# Designing a minibinder against a Mesorhizobium RpiR-type domain

The target, from an HTH RpiR-type domain-containing protein of Mesorhizobium: MKDAISATRPAIASSSGTASAACVPPSDLTALKQRLIGNSRALSKVVTRIARFALENPAEIAMSNGRKIANLLAVSPSSVTRFATALGFQNYAELRRFFQREVIKARQARN

The starting 81-residue minibinder: EEEKRKFRELKKKMKKFIERNPETSEDARELFDLIESIMNGDEDDDKTLERLFELLNRYDDGEDDDEVREFFRLFFYFIAQ

Co-folded model of the target and the binder:
């Protein structure tokens, strides 16, 4: 069985040749989702739970610091940090700011 | 009518918050002024949300800041409803 999965990334291969995807945070929620899908086998079950929560509740991420998220999901603070760094953010605070921007963009798109 | 009533409730909660957290009073007044401008039609929600998130990030990084977090949540839901 040969996969017909064409690495149809001619433009992506060109643009991604400058830096590791893990070192550059996603540009929008679509890119974030794609990175989570691409990394899914490398993510722990705990980090996967945090990712699922974040995608289902973006406003909650925007409003909550990492300690609150860790308590809400009953995970360690280090797991919240690992979720952020797995996506290319420096720390949770940078991921939080990303979600804040996405919340604002989503409101603008509705208008 | 509904917005004016909700605004008066937010104003009461803001006064209590400033009384308990004097270090945030100038920034909280700025945010309140932005919300008031939205009600007068002079400012849009997105600019106010940007400022709200800036202030939240400044003050919501401590271990015992549930009151700060709850206060900014009230603003967020007032604006973003």

The site is mostly helical, with the target's nonpolar Met63, Val103 and Ile104 among basic residues such as Lys68, Arg96 and Arg107. The binder meets it with helices 3 and 4 and the loop between them.

All structures and outcomes here come from computational predictions of the interface, not from measurements. Each round is compared with the baseline, the best design so far.

## The two helices and their connecting loop

What does Asp65Tyr + Phe72Arg + Arg73Gly do? The binder's Asp65 has no steady contact and Phe72 grazes target Met63, while Arg73 rests on Met63 and forms a salt bridge with target Glu60. The variant ranks lower, and its placement is uncertain. Losing the bridge may contribute, as may putting flexible glycine in a helix.

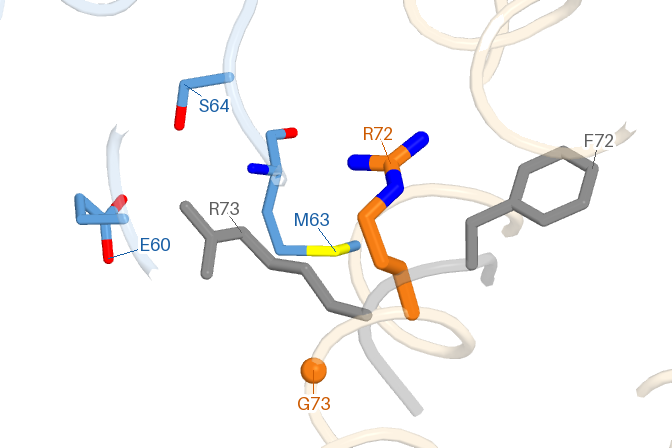
Phe72Arg + Arg73Gly overlaid on the earlier pose near target Glu60, Met63 and Ser64, with old side chains gray, new ones orange and target residues blue. Only one of the repeated predictions is pictured each time, with dashes for its possible hydrogen bonds; the text counts only contacts that most of the models share.

How does Asp45Asn + Asp60Glu fare? Binder Asp45 pairs with target Arg107, and Asp60 hydrogen-bonds to target Asn65 and pairs with Arg96. Predicted binding is about unchanged. Asn45 hardly reaches Arg107, while the new glutamate bridges to target Arg97 instead of Arg96, and binder Asp65 picks up target Arg67. Gains and losses may cancel.

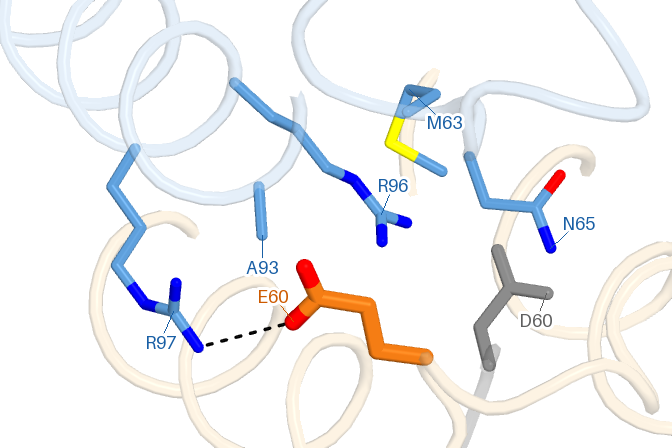
Asp60Glu near target Asn65, Arg96 and Arg97.

What about Asp45Phe + Leu49Ile? Besides the bridge from Asp45, this involves binder Leu49, which lies against target Ile104 and Arg107. The pair is expected to hurt. Ile49 keeps both partners and Phe45 leans on Arg107, but the bridge is gone and binder Asp46 stops touching Ile104. Added bulk may be a poor substitute for these contacts.

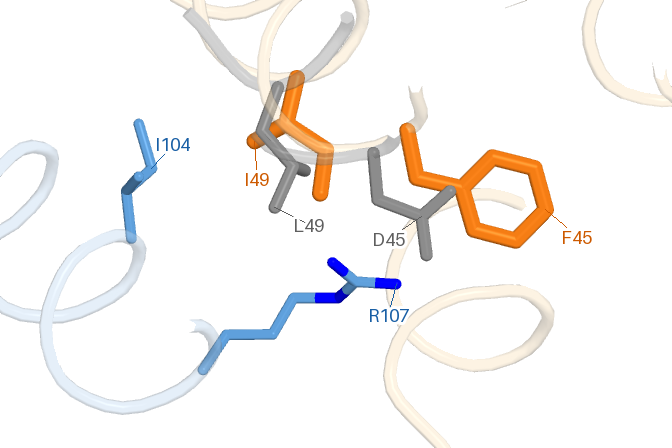
Leu49Ile + Asp45Phe beside target Ile104 and Arg107.

Does Glu63Arg + Phe75Leu matter? The binder's Glu63 rests against target Arg67, and Phe75 has no steady partner. This variant outperforms in silico and becomes the baseline. Arg63 only brushes target Asn65 and Leu75 stays off the interface, so the contacts offer no clear explanation.

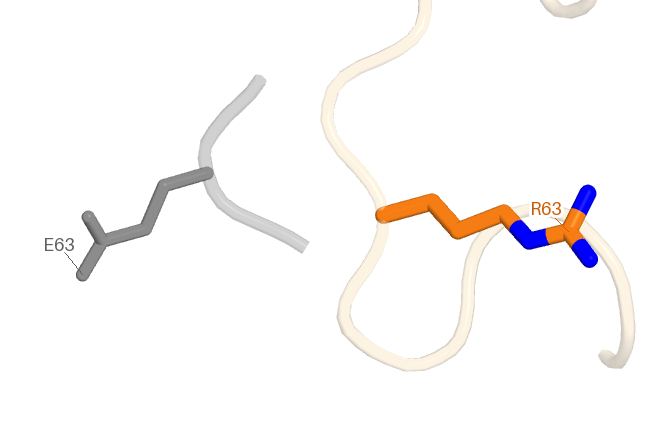
Glu63Arg, with the old binder overlaid on the new pose and no target residue near enough to draw.

What follows from Glu50Leu + Ala80Asn? Binder Glu50 touches target Ile104, and Ala80 skims Arg107 and Arg110. The ranking holds level, so neither mutation is kept. Leu50 still touches Ile104 and Asn80 hydrogen-bonds to Arg107, suggesting that these positions have some latitude.

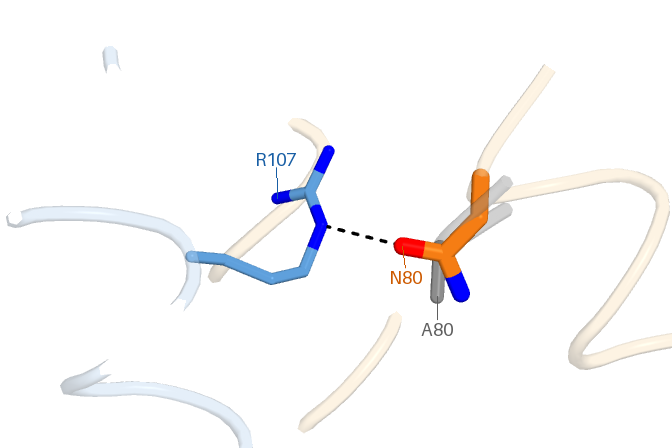
Ala80Asn beside target Arg107.

## Helix 3 against the nonpolar patch

What happens with Leu56Glu? The binder's leucine sits against target Met63 and Arg96. The mutant is predicted to bind more weakly. Glu56 forms a salt bridge with Arg96 but gives up Met63, so nonpolar contact appears to be worth more here than a charge pair.

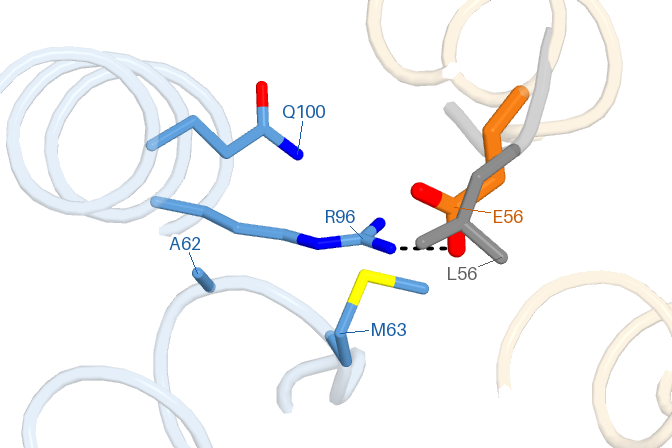
Leu56Glu among target Ala62, Met63, Arg96 and Gln100.

How does the interface respond to Asp46Trp + Leu49His? Binder Asp46 touches target Ile104, hydrogen-bonds to Gln108 and pairs with Arg107; Leu49 also meets Ile104. The design ranks far lower, with no reliable pose. A bulky tryptophan and a polar histidine may both sit badly around Ile104, though their effects cannot be separated.

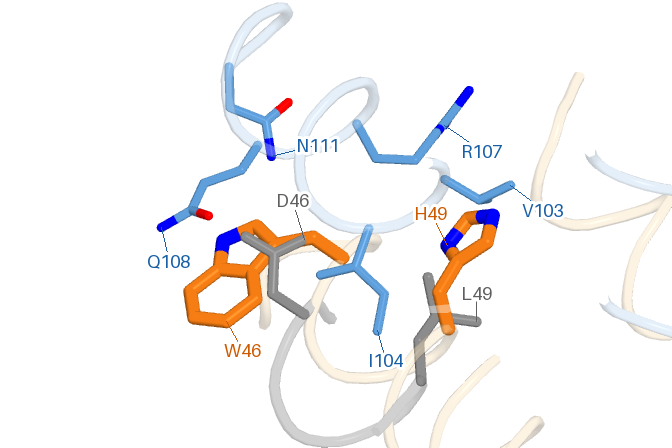
Asp46Trp + Leu49His near target Ile104, Arg107 and Gln108.

And Leu49Phe + Phe53Tyr + Phe72Leu? Binder Leu49 contacts target Ile104, Phe53 nestles among Ala62, Met63, Gln100 and Ile104, and Phe72 grazes Met63. Predicted binding is much weaker, and again the binder cannot be placed with confidence. The patch may lack room for a ring at 49 or a hydroxyl at 53.

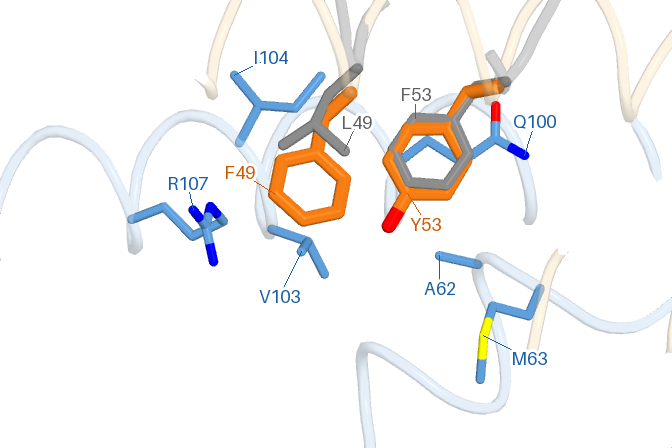
Phe53Tyr + Leu49Phe near target Ala62, Met63, Gln100 and Ile104.

What does Asp45Glu do alone? The binder's aspartate lies against target Arg107 and forms a salt bridge with it. The mutation is expected to help, and it enters the baseline. Glu45 keeps the bridge, while binder Leu49 regains contact with Arg107 and Arg69 with target Lys68. The extra methylene plausibly lets the charges pair while the helix settles more comfortably.

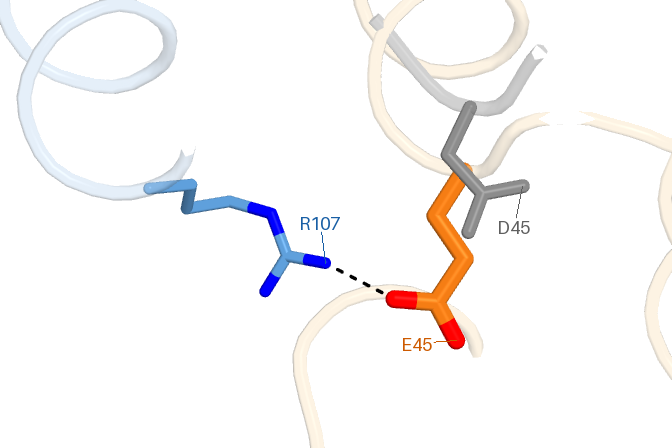
Asp45Glu beside target Arg107.

## Around target Met63 and Asn65

Where does Asp60Asn + Glu70Gln + Ala80Ile land? Binder Asp60 engages target Asn65 and Arg96, while Glu70 and Ala80 make glancing contact with Lys68 and Arg107, respectively. It ranks about the same and is set aside. Asn60 hydrogen-bonds to the backbone of target Met63, Gln70 has no steady partner, and Ile80 rests on Arg107. Binder Asp61 takes over the bridge to Arg96, which may cover for the lost charge.

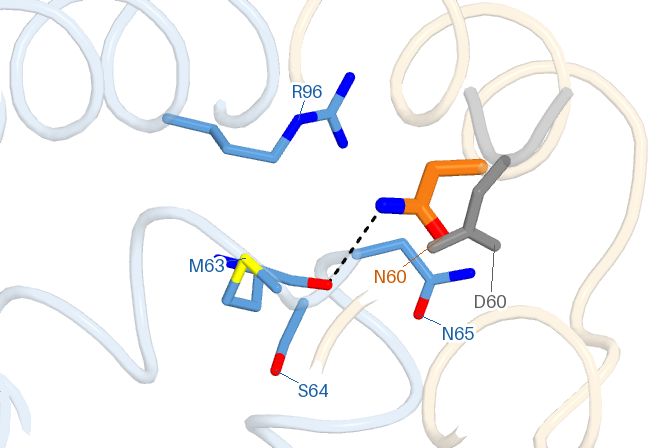
Asp60Asn near target Met63, Asn65 and Arg96.

What comes of Leu52Gln + Leu56Tyr? Binder Leu52 just reaches target Met63, and Leu56 lies against Met63 and Arg96. The variant underperforms in silico. Tyr56 keeps those partners, adds target Ser64 and hydrogen-bonds to the Asn65 backbone, but Gln52 loses touch and binder Leu49 leaves Ile104. The large ring may shift the helix, or the polar glutamine may be costly.

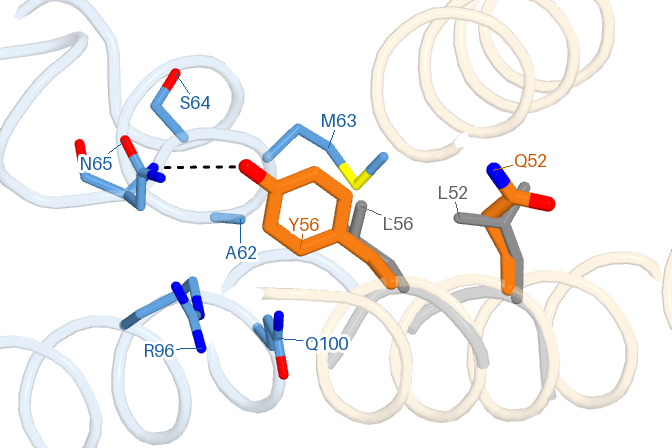
Leu56Tyr + Leu52Gln near target Met63, Ser64, Asn65 and Arg96.

How does Arg63Lys + Phe76His compare? Binder Arg63 now has a backbone hydrogen bond with target Asn65, and Phe76 covers target Ala59, Met63 and Val103. The pair is predicted to bind far more weakly. Lys63 has no steady contact, and His76 retains only Met63. The smaller, polar ring probably covers this surface poorly, although the lysine may share the cost.

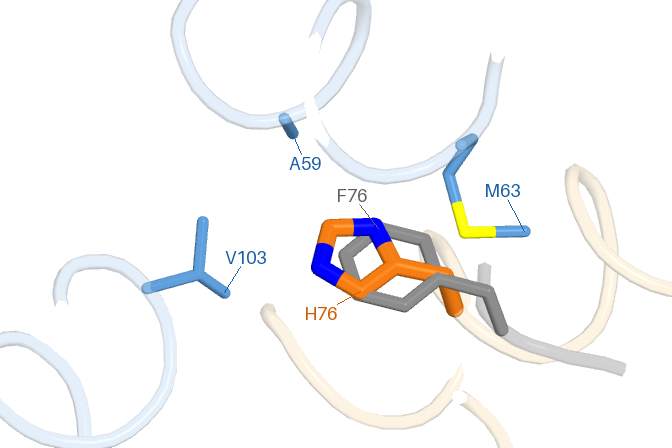
Phe76His against target Ala59, Met63 and Val103.

What is the effect of Lys15Arg + Asp46Lys + Leu56Val? Binder Lys15 is off the interface, Asp46 touches target Ile104 and Gln108 and pairs with Arg107, and Leu56 meets Met63 and Arg96. The combination ranks higher, and all three mutations carry forward.

Arg15 makes no steady contact, Lys46 keeps Ile104 and Gln108 without the bridge, and Val56 keeps Met63. Binder Phe53 now reaches target Val103, and Asp64 engages target Lys68 and Asn71. A compact valine may let the surfaces close in, but no mutation can be credited alone.

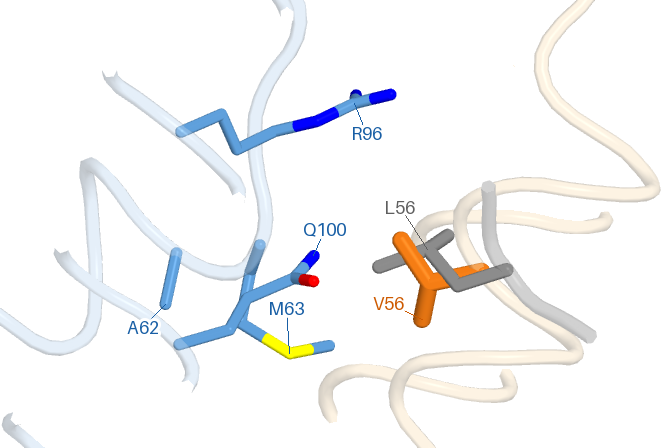
Leu56Val among target Ala62, Met63, Arg96 and Gln100.

## The polar rim

What does Thr48Ser + Asp60Glu bring? Binder Thr48 has no steady target contact, while Asp60 holds target Asn65 and Arg96. The design ranks far lower. The new glutamate keeps both partners and Ser48 gains none, but binder Arg63 and Asp64 lose their links to target Asn65, Lys68 and Asn71. Since Asp60Glu appeared earlier in a neutral pair, the cost may depend on the loop's current arrangement or come from Thr48Ser.

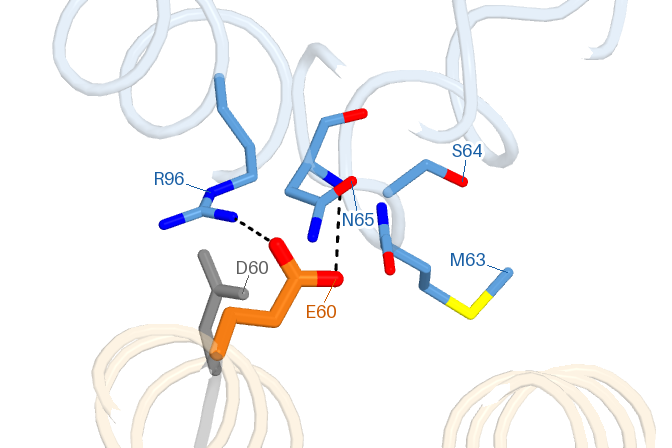
Asp60Glu near target Ser64, Asn65 and Arg96.

What about Glu45Leu + Leu49Arg + Asp60Phe? Binder Glu45 pairs with target Arg107, Leu49 touches Ile104, and Asp60 engages Asn65 and Arg96. The variant underperforms badly in silico, yielding no dependable pose. Removing acids from both ends of a basic site while placing a charge against Ile104 is a likely explanation.

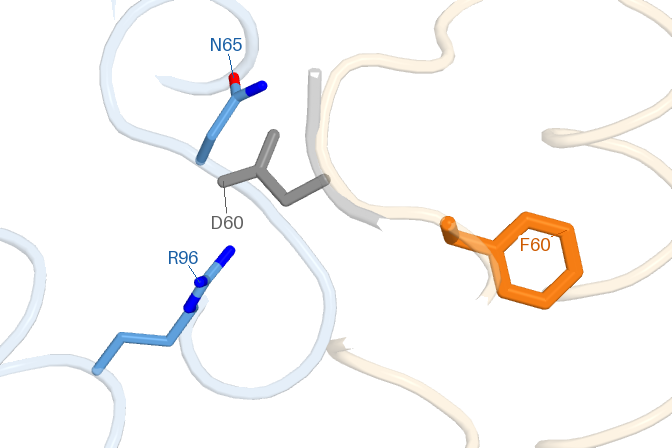
Asp60Phe overlaid on the earlier pose near target Asn65 and Arg96.

How does Ala80Ile do by itself? The binder's alanine has a backbone hydrogen bond with target Arg107. Predicted binding is essentially the same, and alanine stays. Ile80 keeps that bond and adds side-chain contact with Arg107, which seems to count for little at this edge.

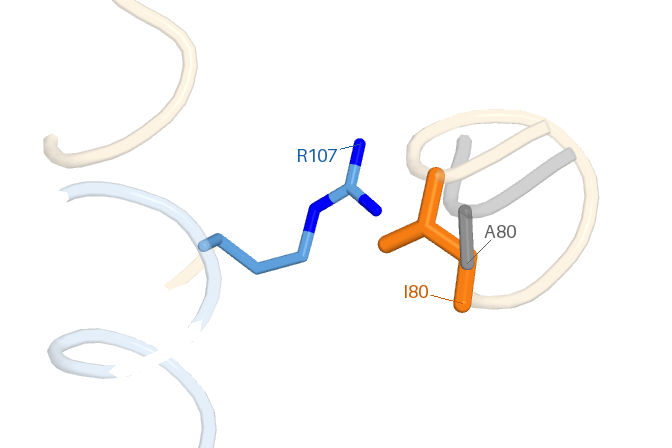
Ala80Ile beside target Arg107.

What results from Met14Leu + Arg69His + Arg73Met? Binder Met14 is off the interface, Arg69 lies against the like-charged target Lys68, and Arg73 touches target Met63 and pairs with Glu60. Predicted binding is weaker. Leu14 remains uninvolved, His69 touches target Ser64 and Lys68, and Met73 keeps only Met63. Binder Tyr77 also loses its hydrogen bond to target Glu60. Leaving that acid without these partners may outweigh relief of the repulsion.

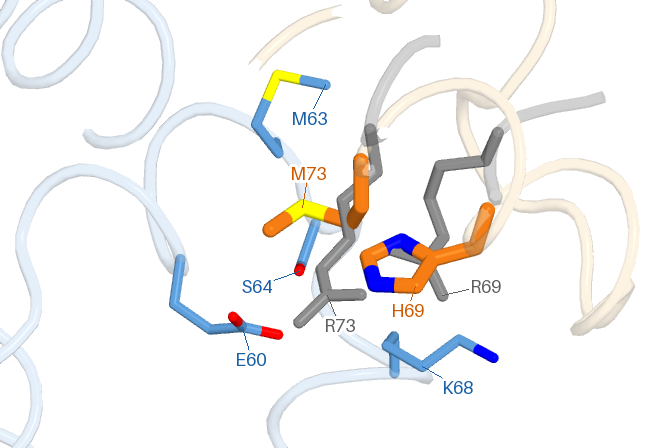
Arg69His + Arg73Met near target Glu60, Met63, Ser64 and Lys68.

## The whole interface

The best design carries Lys15Arg + Asp45Glu + Asp46Lys + Leu56Val + Glu63Arg + Phe75Leu. It ranks far higher than the start, with a confidently predicted interface.

Its sequence is: EEEKRKFRELKKKMRKFIERNPETSEDARELFDLIESIMNGDEDEKKTLERLFELVNRYDDGRDDDEVREFFRLLFYFIAQ

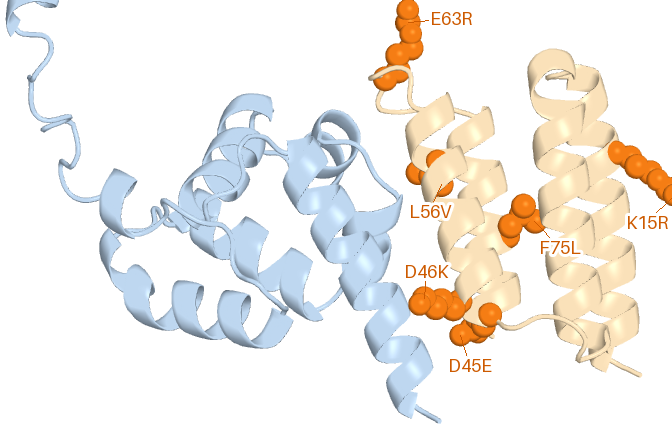
The final complex, with the target pale blue, the binder pale orange and side chains that differ from the start shown as orange spheres.

The predictions favor a nonpolar center over target Ala59, Ala62, Met63, Val103 and Ile104. The binder supplies it with Leu49, Leu52, Phe53, Phe76 and a modest aliphatic residue at 56, here valine. Glutamate at 56 is expected to hurt, and every variant that changes 49, 53 or 76 ranks lower, though always with other mutations present.

Around that center, the predictions favor binder Glu45 facing target Arg107 and binder Arg73 facing target Glu60. They also favor a polar binder loop, with Asp60 at target Asn65 and Arg96, and Asp64 at target Lys68 and Asn71. Binder position 46 need not be acidic, and 50 and 80 appear tolerant. The changes to avoid, on these predictions, are those that crowd the nonpolar patch, put polar groups against it, or replace the charges at binder positions 45 and 73 with nonpolar residues.